Q: The target is 16S rRNA (guanine(966)-N(2))-methyltransferase RsmD.

Target sequence: MRIVAGEFRGRRLHSPRGLRIRPTTDRVREAVFNIIAAEVPGATVLDLFAGTGALGLEAISRGADRAVFVDRDATAVRLLHTNISLCGAEGRARVIHSSAEHALSKLEAERIVFELIFMDPPYGKGDLEKLLPQLHKVARNFATAVAEHHVKEILPSACGPWLRIKERVYGDTAVSFYLNSPVFENPEDMMSEQ

Starting minibinder: MKISLEEYRRRQNAAKAELQELRAKGPLTEEQGIEMMMKILNLIGIFIETVDPESPEADIVLFIIVNLLRHVDSIYQELKRQAQ

Structure prediction before any mutation:
């Protein structure tokens, strides 16, 4: 697994078992970041299921201001620290060893908001459906949430203020893009009658 | 006329640079904030009107628009806070 572009381009990230990095995974990350490229410079980024940290580190490499990395697994957290160090990104990275739900509560209490939120949980465990209703608590207006999931996992087209504005399929992987849009109580109040 | 992806990015970057230059001199005045919001909203309107939704670059232009919307909201929140 390699950082595709930016400051860390070509850096190899350590993986959980030392297995070869699958080229398709790097391709999906490249495609995603090409689509959201305008979002990344200066962004505060949240990587809720960080794993190796590839998503958050790619964002920093491409000009994000900082990233918060969340993972519940102790082995993943150790790997995160290694990969952050390999990129020299310690000053722009924060690691939270907890569940995604607890991390969101903690970040909300700290009044931290994100422009860009990544969610790449283990497939088929319903994590995305449980987390989507909570993301607005740490999201800036017009923040983007990027959810990576199996094509067979059906995600909602809308959840509270989150609207799915795009979905892309790469083999068996789907990537859904959600926009945190302001919610209006009465649609008629948005019309010229005002 | 079609606008190239490079031109969408150039116009986005120019608007962001103008905003950054204004903010470097201090907090935005109400007049500066309103003027900047209107310029960016006009740019968003142009991008919506000119983008071909079937083109391969349409997704990229969509997120350029989203980024511009975030800047408009940022200015609005700044002016709202100042009025309180």
């Amino acid at each position: 697994m390699r950082i595709v572009a930016g400051e860390f381009r070509g850096r190899r990230l350590h993986s959980p078992r030392g297995l070869r990095i699958r080229p398709t995974t790097d391709r999906v990350r490249e495609a995603v970041f090409n689509i959201i490229a305008a979002e990344v410079p200066g962004a505060t980024v949240l990587d809720l299921f960080a794993g190796t940290g590839a998503l958050g580190l790619e964002a920093i490499s491409r000009g994000a201001d900082r990233a918060v990395f969340v993972d519940r697994d102790a082995t993943a957290v150790r790997l995160l620290h290694t990969n952050i160090s390999l990129c020299g990104a310690e000053g722009r990275a924060r690691v939270i060893h907890s569940s995604a739900e607890h991390a969101l509560s903690k970040l909300e209490a700290e009044r931290i908001v994100f422009e860009l939120i990544f969610m790449d949980p283990p497939y088929g465990k319903g994590d995305l459906e449980k987390l989507l209703p909570q993301l607005h608590k740490v999201a800036r207006n017009f923040a983007t949430a990027v959810a990576e999931h199996h094509v067979k996992e059906i995600l909602p087209s809308a959840c509270g203020p989150w609207l799915r504005i795009k979905e892309r399929v790469y083999g068996d992987t789907a990537v859904s893009f959600y926009l945190n849009s302001p919610v209006f109580e009465n649609p008629e109040d948005m019309m010229s009658e005002q | 006329m079609k606008i190239s992806l490079e031109e969408y990015r150039r116009r986005q970057n120019a608007a962001k640079a103008e905003l950054q230059e204004l903010r470097a001199k201090g907090p935005l005045t109400e007049e500066q904030g309103i003027e900047m919001m209107m310029k960016i909203l006009n740019l968003i309107g142009i991008f919506i009107e000119t983008v071909d939704p079937e083109s391969p670059e349409a997704d990229i232009v969509l997120f350029i628009i989203v980024n511009l919307l975030r800047h408009v909201d940022s200015i609005y929140q700044e002016l709202k806070r100042q009025a309180q």

A: All structures and binding changes here are computed predictions, unconfirmed by measurement.

Q: Binder Val66 rests against target Leu179, while binder Asn67 touches target Ala38 and hydrogen-bonds to its backbone. Which way does affinity move with Val66→Leu + Asn67→Ser?

A: Downward, in the prediction, and no reliable bound arrangement emerges. Leucine may crowd its site, or serine may be too short to reach Ala38. The starting design remains the template.

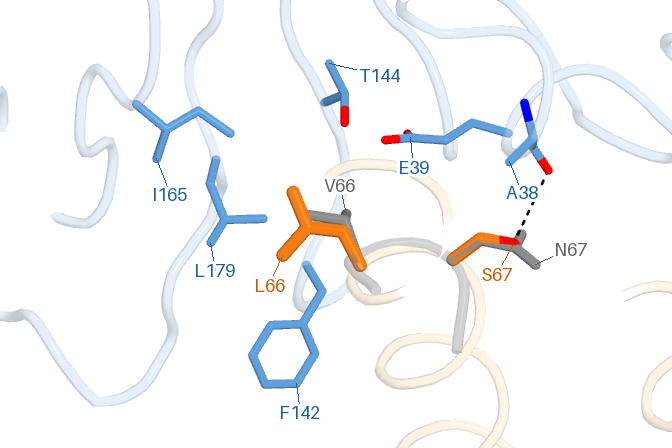
Val66→Leu + Asn67→Ser near target Ala38 and Leu179, with old side chains gray, new ones orange and target residues blue. Here and below, any dashes link polar atoms that lie close in one sampled model; a bond that most other predictions lack is treated as absent in the text.

Q: Binder Phe63 nestles among target Ile35, Ile36, Glu39, Thr144, Ile165 and Phe177. Binder Arg70 forms a salt bridge with target Glu39 and touches Glu115 and Phe142. Does Phe63→Met + Arg70→Asn give the target a stronger partner?

A: No, a far weaker one is predicted, with no dependable placement. Losing both the aromatic ring and the charge pair probably hurts, though their shares cannot be separated.

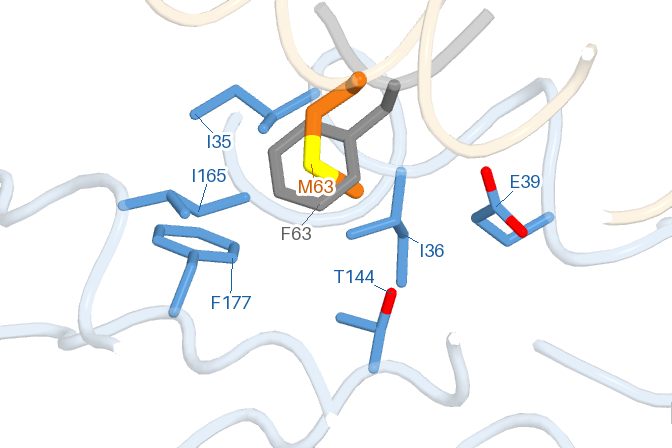
Phe63→Met among target Ile35, Ile36, Ile165 and Phe177.

Q: Binder Leu62 leans on target Ile165. Does Leu62→Met + Arg70→Tyr, which again replaces the partner of target Glu39, weaken binding?

A: Yes, predicted binding falls sharply, and the new contacts are uncertain. Methionine is a mild change, so suspicion falls on tyrosine, which cannot offer these target glutamates a positive charge.

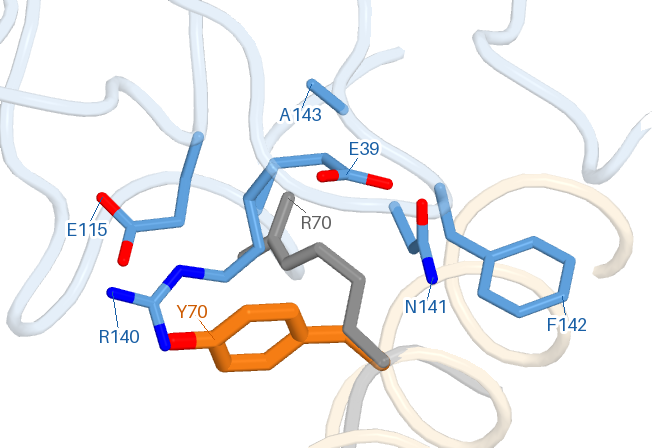
Arg70→Tyr, overlaid on the template's pose, near target Glu39, Glu115 and Phe142.

Q: Does Phe63→Leu + Val66→Ile undermine what the template does at the target's Ile35 pocket and at Leu179?

A: Yes, severely, according to the prediction, which finds no convincing complex. Both substitutions stay hydrophobic, so shape seems to matter: leucine may underfill the pocket, or isoleucine may crowd its neighbours.

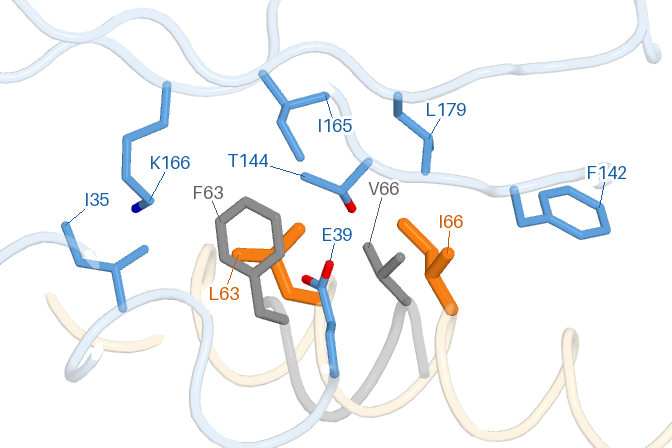
Phe63→Leu + Val66→Ile beside target Ile35, Ile165 and Leu179.

Q: Binder Lys16 grazes target Ala38. Binder Asp59 lies against target Ile35 and forms salt bridges with Lys166 and Arg168. Does Lys16→Gly + Asp59→Glu give better affinity?

A: No, much poorer affinity is expected, and the binder's position is unresolved. Glutamate keeps the charge but may carry it too far out, while glycine could loosen the binder's first helix.

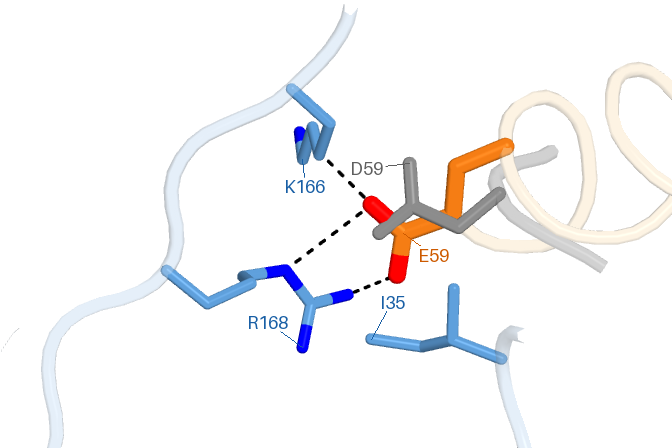
Asp59→Glu near target Ile35, Lys166 and Arg168.

Q: Binder Gln77 only brushes target Asn141, whereas binder Phe63 fills the pocket. Where does affinity go with Phe63→Asn + Gln77→Asn?

A: Steeply downward, as computed, without a trustworthy pose. The likelier cause is a small polar amide replacing a ring in largely hydrophobic surroundings.

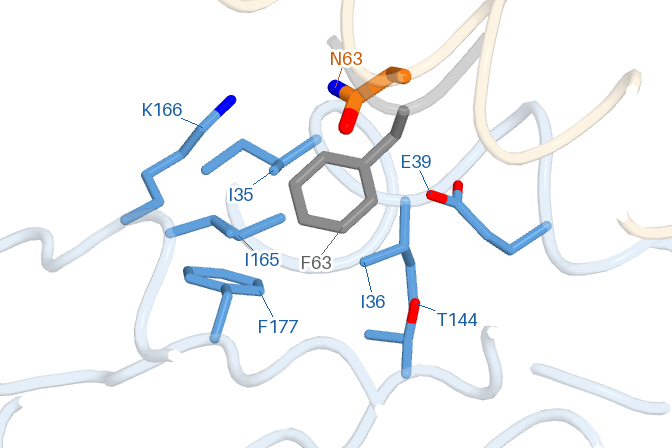
Phe63→Asn among target Ile35, Ile36, Ile165 and Phe177.

Q: Does Asp59→Ser alone, replacing the acid paired with target Lys166 and Arg168, make a stronger partner?

A: No, the modelled partner is far weaker and cannot be placed reliably. This variant isolates position 59, and it suggests that a neutral hydroxyl cannot stand in for a carboxylate beside those positive charges.

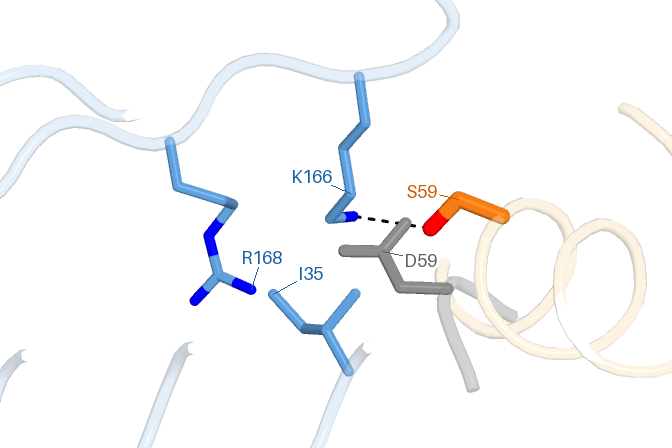
Asp59→Ser beside target Ile35, Lys166 and Arg168.

Q: Binder Asp59 also touches the target's hydrophobic Ile35. Does Asp59→Met weaken binding?

A: Yes, greatly, in the prediction, again with no settled geometry. Whatever hydrophobic contact methionine might offer apparently cannot repay the lost salt bridges.

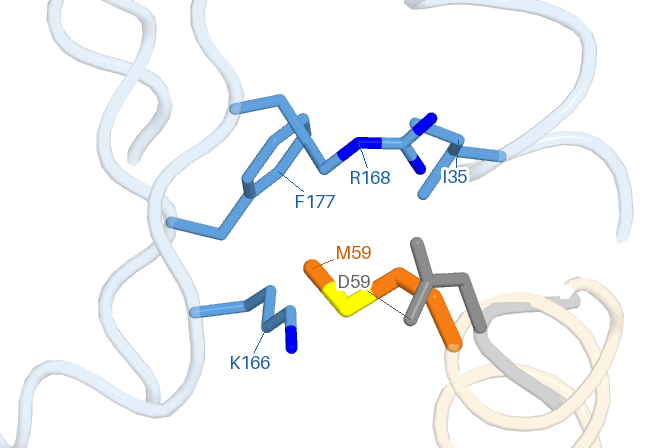
Asp59→Met near target Ile35, Lys166, Arg168 and Phe177.

Q: Binder Arg9 skims target Asn34 and Ala37, and binder Val66 meets target Leu179. Does Arg9→Leu + Val66→Lys undermine the template?

A: Yes, predicted binding suffers badly, leaving the contacts unclear. Burying a charged lysine beside Leu179 is a plausible cause, although the substitution at position 9 may contribute.

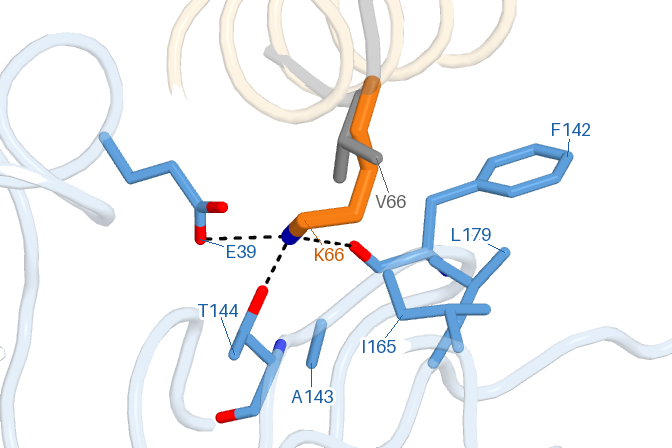
Val66→Lys near target Phe142, Ile165 and Leu179.

Q: Does Leu62→Trp + Asn67→Val, changing the residues that meet target Ile165 and Ala38 respectively, give better affinity?

A: No, computed affinity is about equal, so the template stays. Trp62 still contacts target Ile165, and Val67 lies against target Ala38 and Glu39. Binder Arg70 gains a hydrogen bond to target Thr144 and a backbone one to target Arg140, but sits near that residue's like charge. Gains and losses may cancel, and Asn67's hydrogen bond looks replaceable.

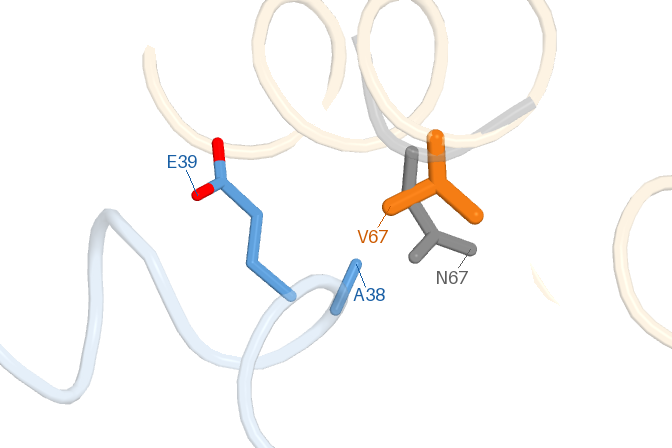
Asn67→Val beside target Ala38 and Glu39.

Q: Binder Ile60 makes only glancing contact with target Asn34 and Ile35. Which way does affinity move with Ile60→Pro?

A: Upward, the prediction says, and this variant becomes the template. Proline touches the same residues just as lightly, so contacts do not explain the gain. Its rigid backbone might steady the early part of the binder's third helix.

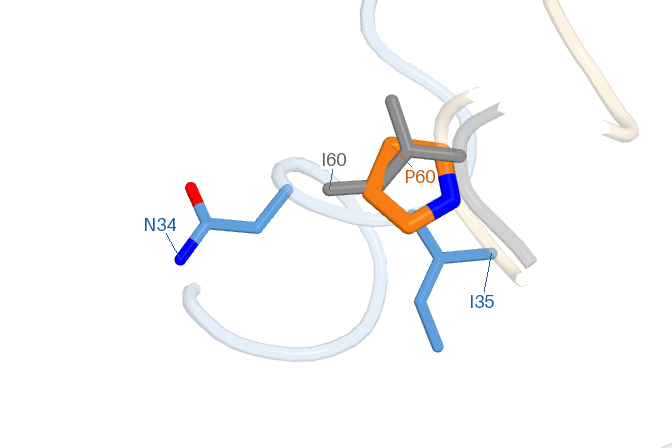
Ile60→Pro near target Asn34 and Ile35.

Q: Binder Asn67 still hydrogen-bonds to the backbone of target Ala38, while binder His71 has no lasting target contact. Does Asn67→Phe + His71→Gln make a stronger partner?

A: Yes, a stronger one is predicted, and both substitutions join the template. Phe67 rests on target Glu39, Gln71 remains unengaged, and binder Gln12 now hydrogen-bonds to the backbone of target Ala38. The ring may add useful surface while Gln12 takes over the polar role, but neither substitution is tested alone.

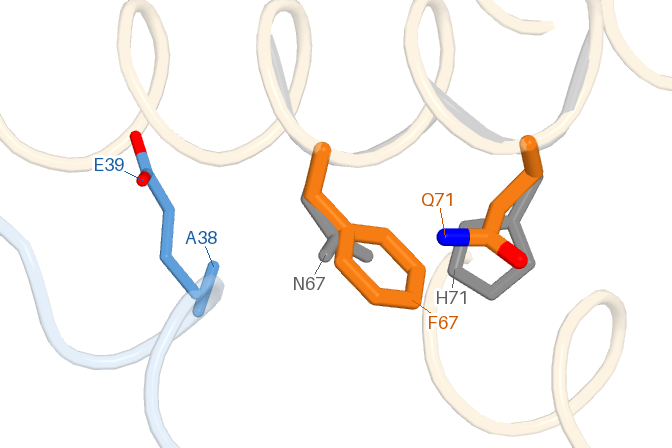
Asn67→Phe + His71→Gln with target Ala38 and Glu39.

Q: Binder Asp59, the partner of target Lys166 and Arg168, now precedes a proline. Does Asp59→Pro weaken binding?

A: Yes, a large loss is computed, with no credible bound structure. Proline removes the negative charge, and consecutive prolines may also distort the helix. Asp59 stays.

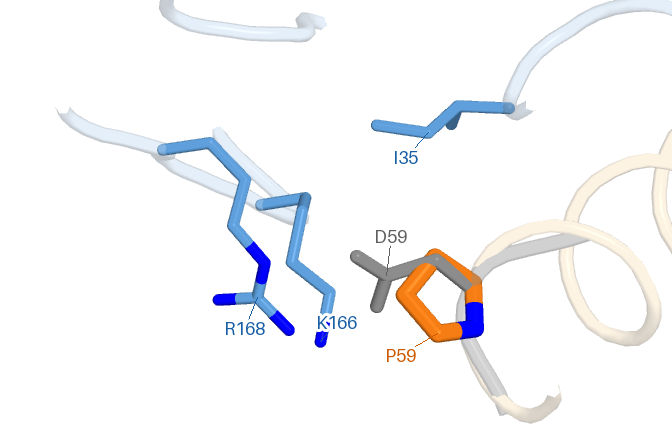
Asp59→Pro, overlaid on the template's pose, near target Ile35, Lys166 and Arg168.

Q: Binder Gln12 touches target Ala38 and hydrogen-bonds to its backbone. Does Gln12→Ala undermine the template?

A: No, it keeps pace in the prediction, though it is not carried forward. Ala12 makes no steady contact, but binder Phe67 now reaches target Ala38, which may compensate.

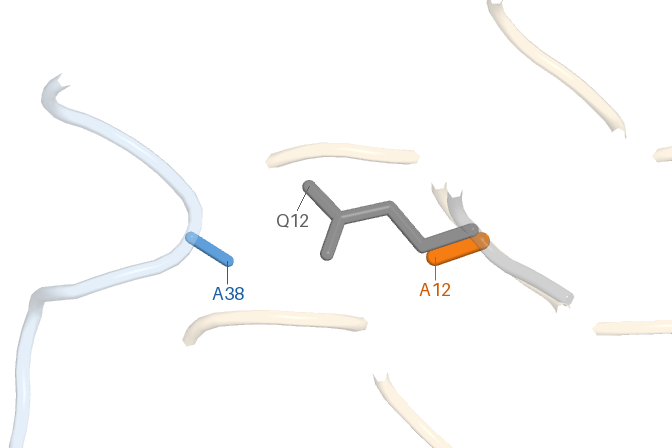
Gln12→Ala beside target Ala38.

Q: In this template, binder Lys16 just brushes target Pro41. Does Lys16→Glu give better affinity?

A: No, expected affinity is about the same, and the template is unchanged. Glu16 has no persistent target contact, so this position is probably too peripheral for charge reversal to matter.

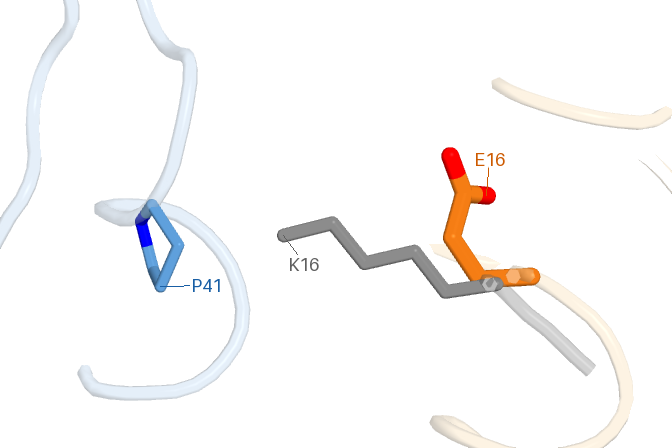
Lys16→Glu near target Pro41.

Q: Binder Ile64 sits against target Ala38, and binder Tyr76 has no stable target contact. Where does affinity go with Ile64→Val + Tyr76→Phe?

A: Downward, as modelled, so neither is kept. Val64 still touches target Ala38, binder Pro53 gains a backbone hydrogen bond to target Lys166, and binder Val66 reaches target Glu39. However, binder Gln12 loses its hydrogen bond to Ala38. Since Gln12→Ala tolerates that loss, the contacts offer no clear explanation.

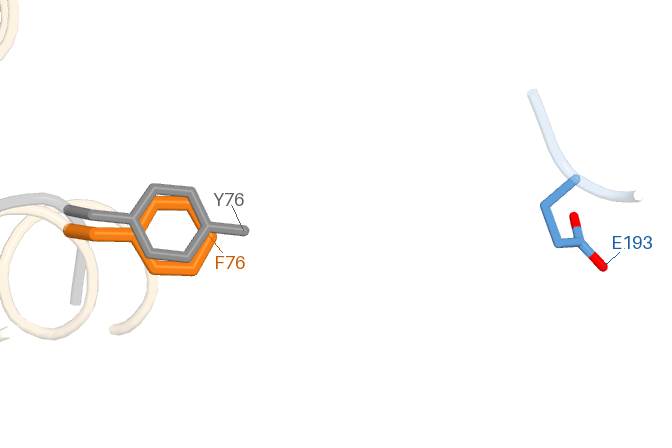
Tyr76→Phe with target Glu193.

Q: Binder Ser74 lightly touches target Arg140, and binder Gln12 hydrogen-bonds to target Ala38. Does Gln12→Met + Ser74→Glu make a stronger partner?

A: Yes, predicted binding is stronger, and both substitutions are kept. Met12 lies against target Ala38 without the hydrogen bond, while Glu74 forms a salt bridge with target Arg140. The new charge pair is a plausible reason, but methionine's nonpolar contact may also help.

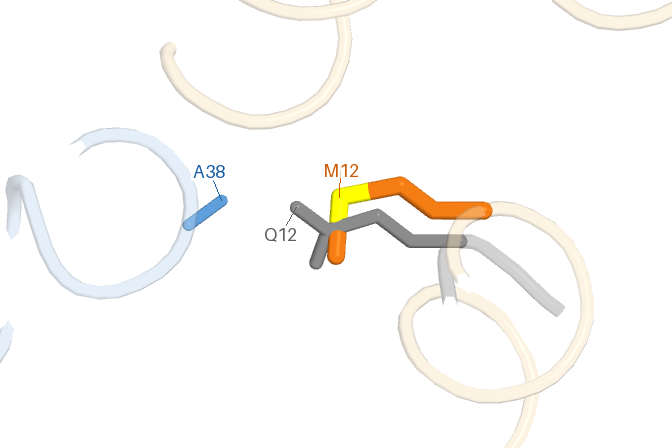
Gln12→Met beside target Ala38.

Q: Which design ranks best overall?

A: The one carrying Gln12→Met + Ile60→Pro + Asn67→Phe + His71→Gln + Ser74→Glu. It is predicted to bind far better than the start, with a confidently modelled interface.

Its sequence: MKISLEEYRRRMNAAKAELQELRAKGPLTEEQGIEMMMKILNLIGIFIETVDPESPEADPVLFIIVFLLRQVDEIYQELKRQAQ

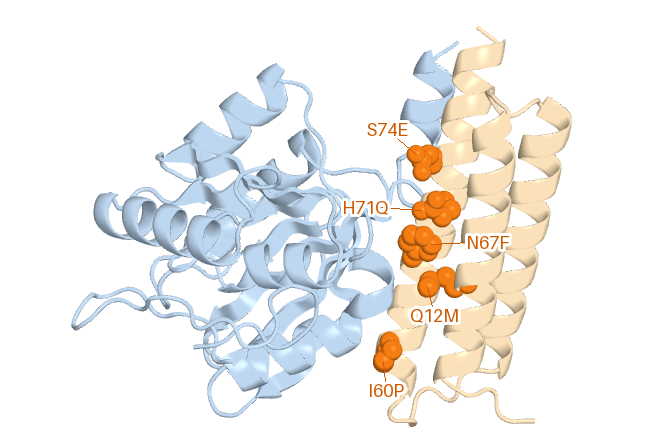
The final complex, with the target pale blue, the binder pale orange and side chains that differ from the start as orange spheres.

Q: What does this target want from a binder?

A: The predictions favor an interface carried by the binder's third helix, with a hydrophobic centre flanked by matched charges. Binder Asp59 pairs with target Lys166 and Arg168, and single substitutions support it most directly. Paired substitutions point to aromatic Phe63 in the target's Ile35 pocket, compact Val66 against target Leu179, and positive Arg70 beside target Glu39. Binder Leu69 and Asp73 meet target Phe142 and Asn141, but are never varied.

Around that core, the predictions favor proline at binder position 60 and, as pairs, Phe67 with Gln71 and Met12 with Glu74, the acid facing target Arg140. Binder position 62 appears to accept a larger hydrophobic side chain, and a hydrogen bond to target Ala38 looks optional. They argue against removing the charge at 59 or 70, replacing the ring at 63, or putting a larger or charged side chain at 66.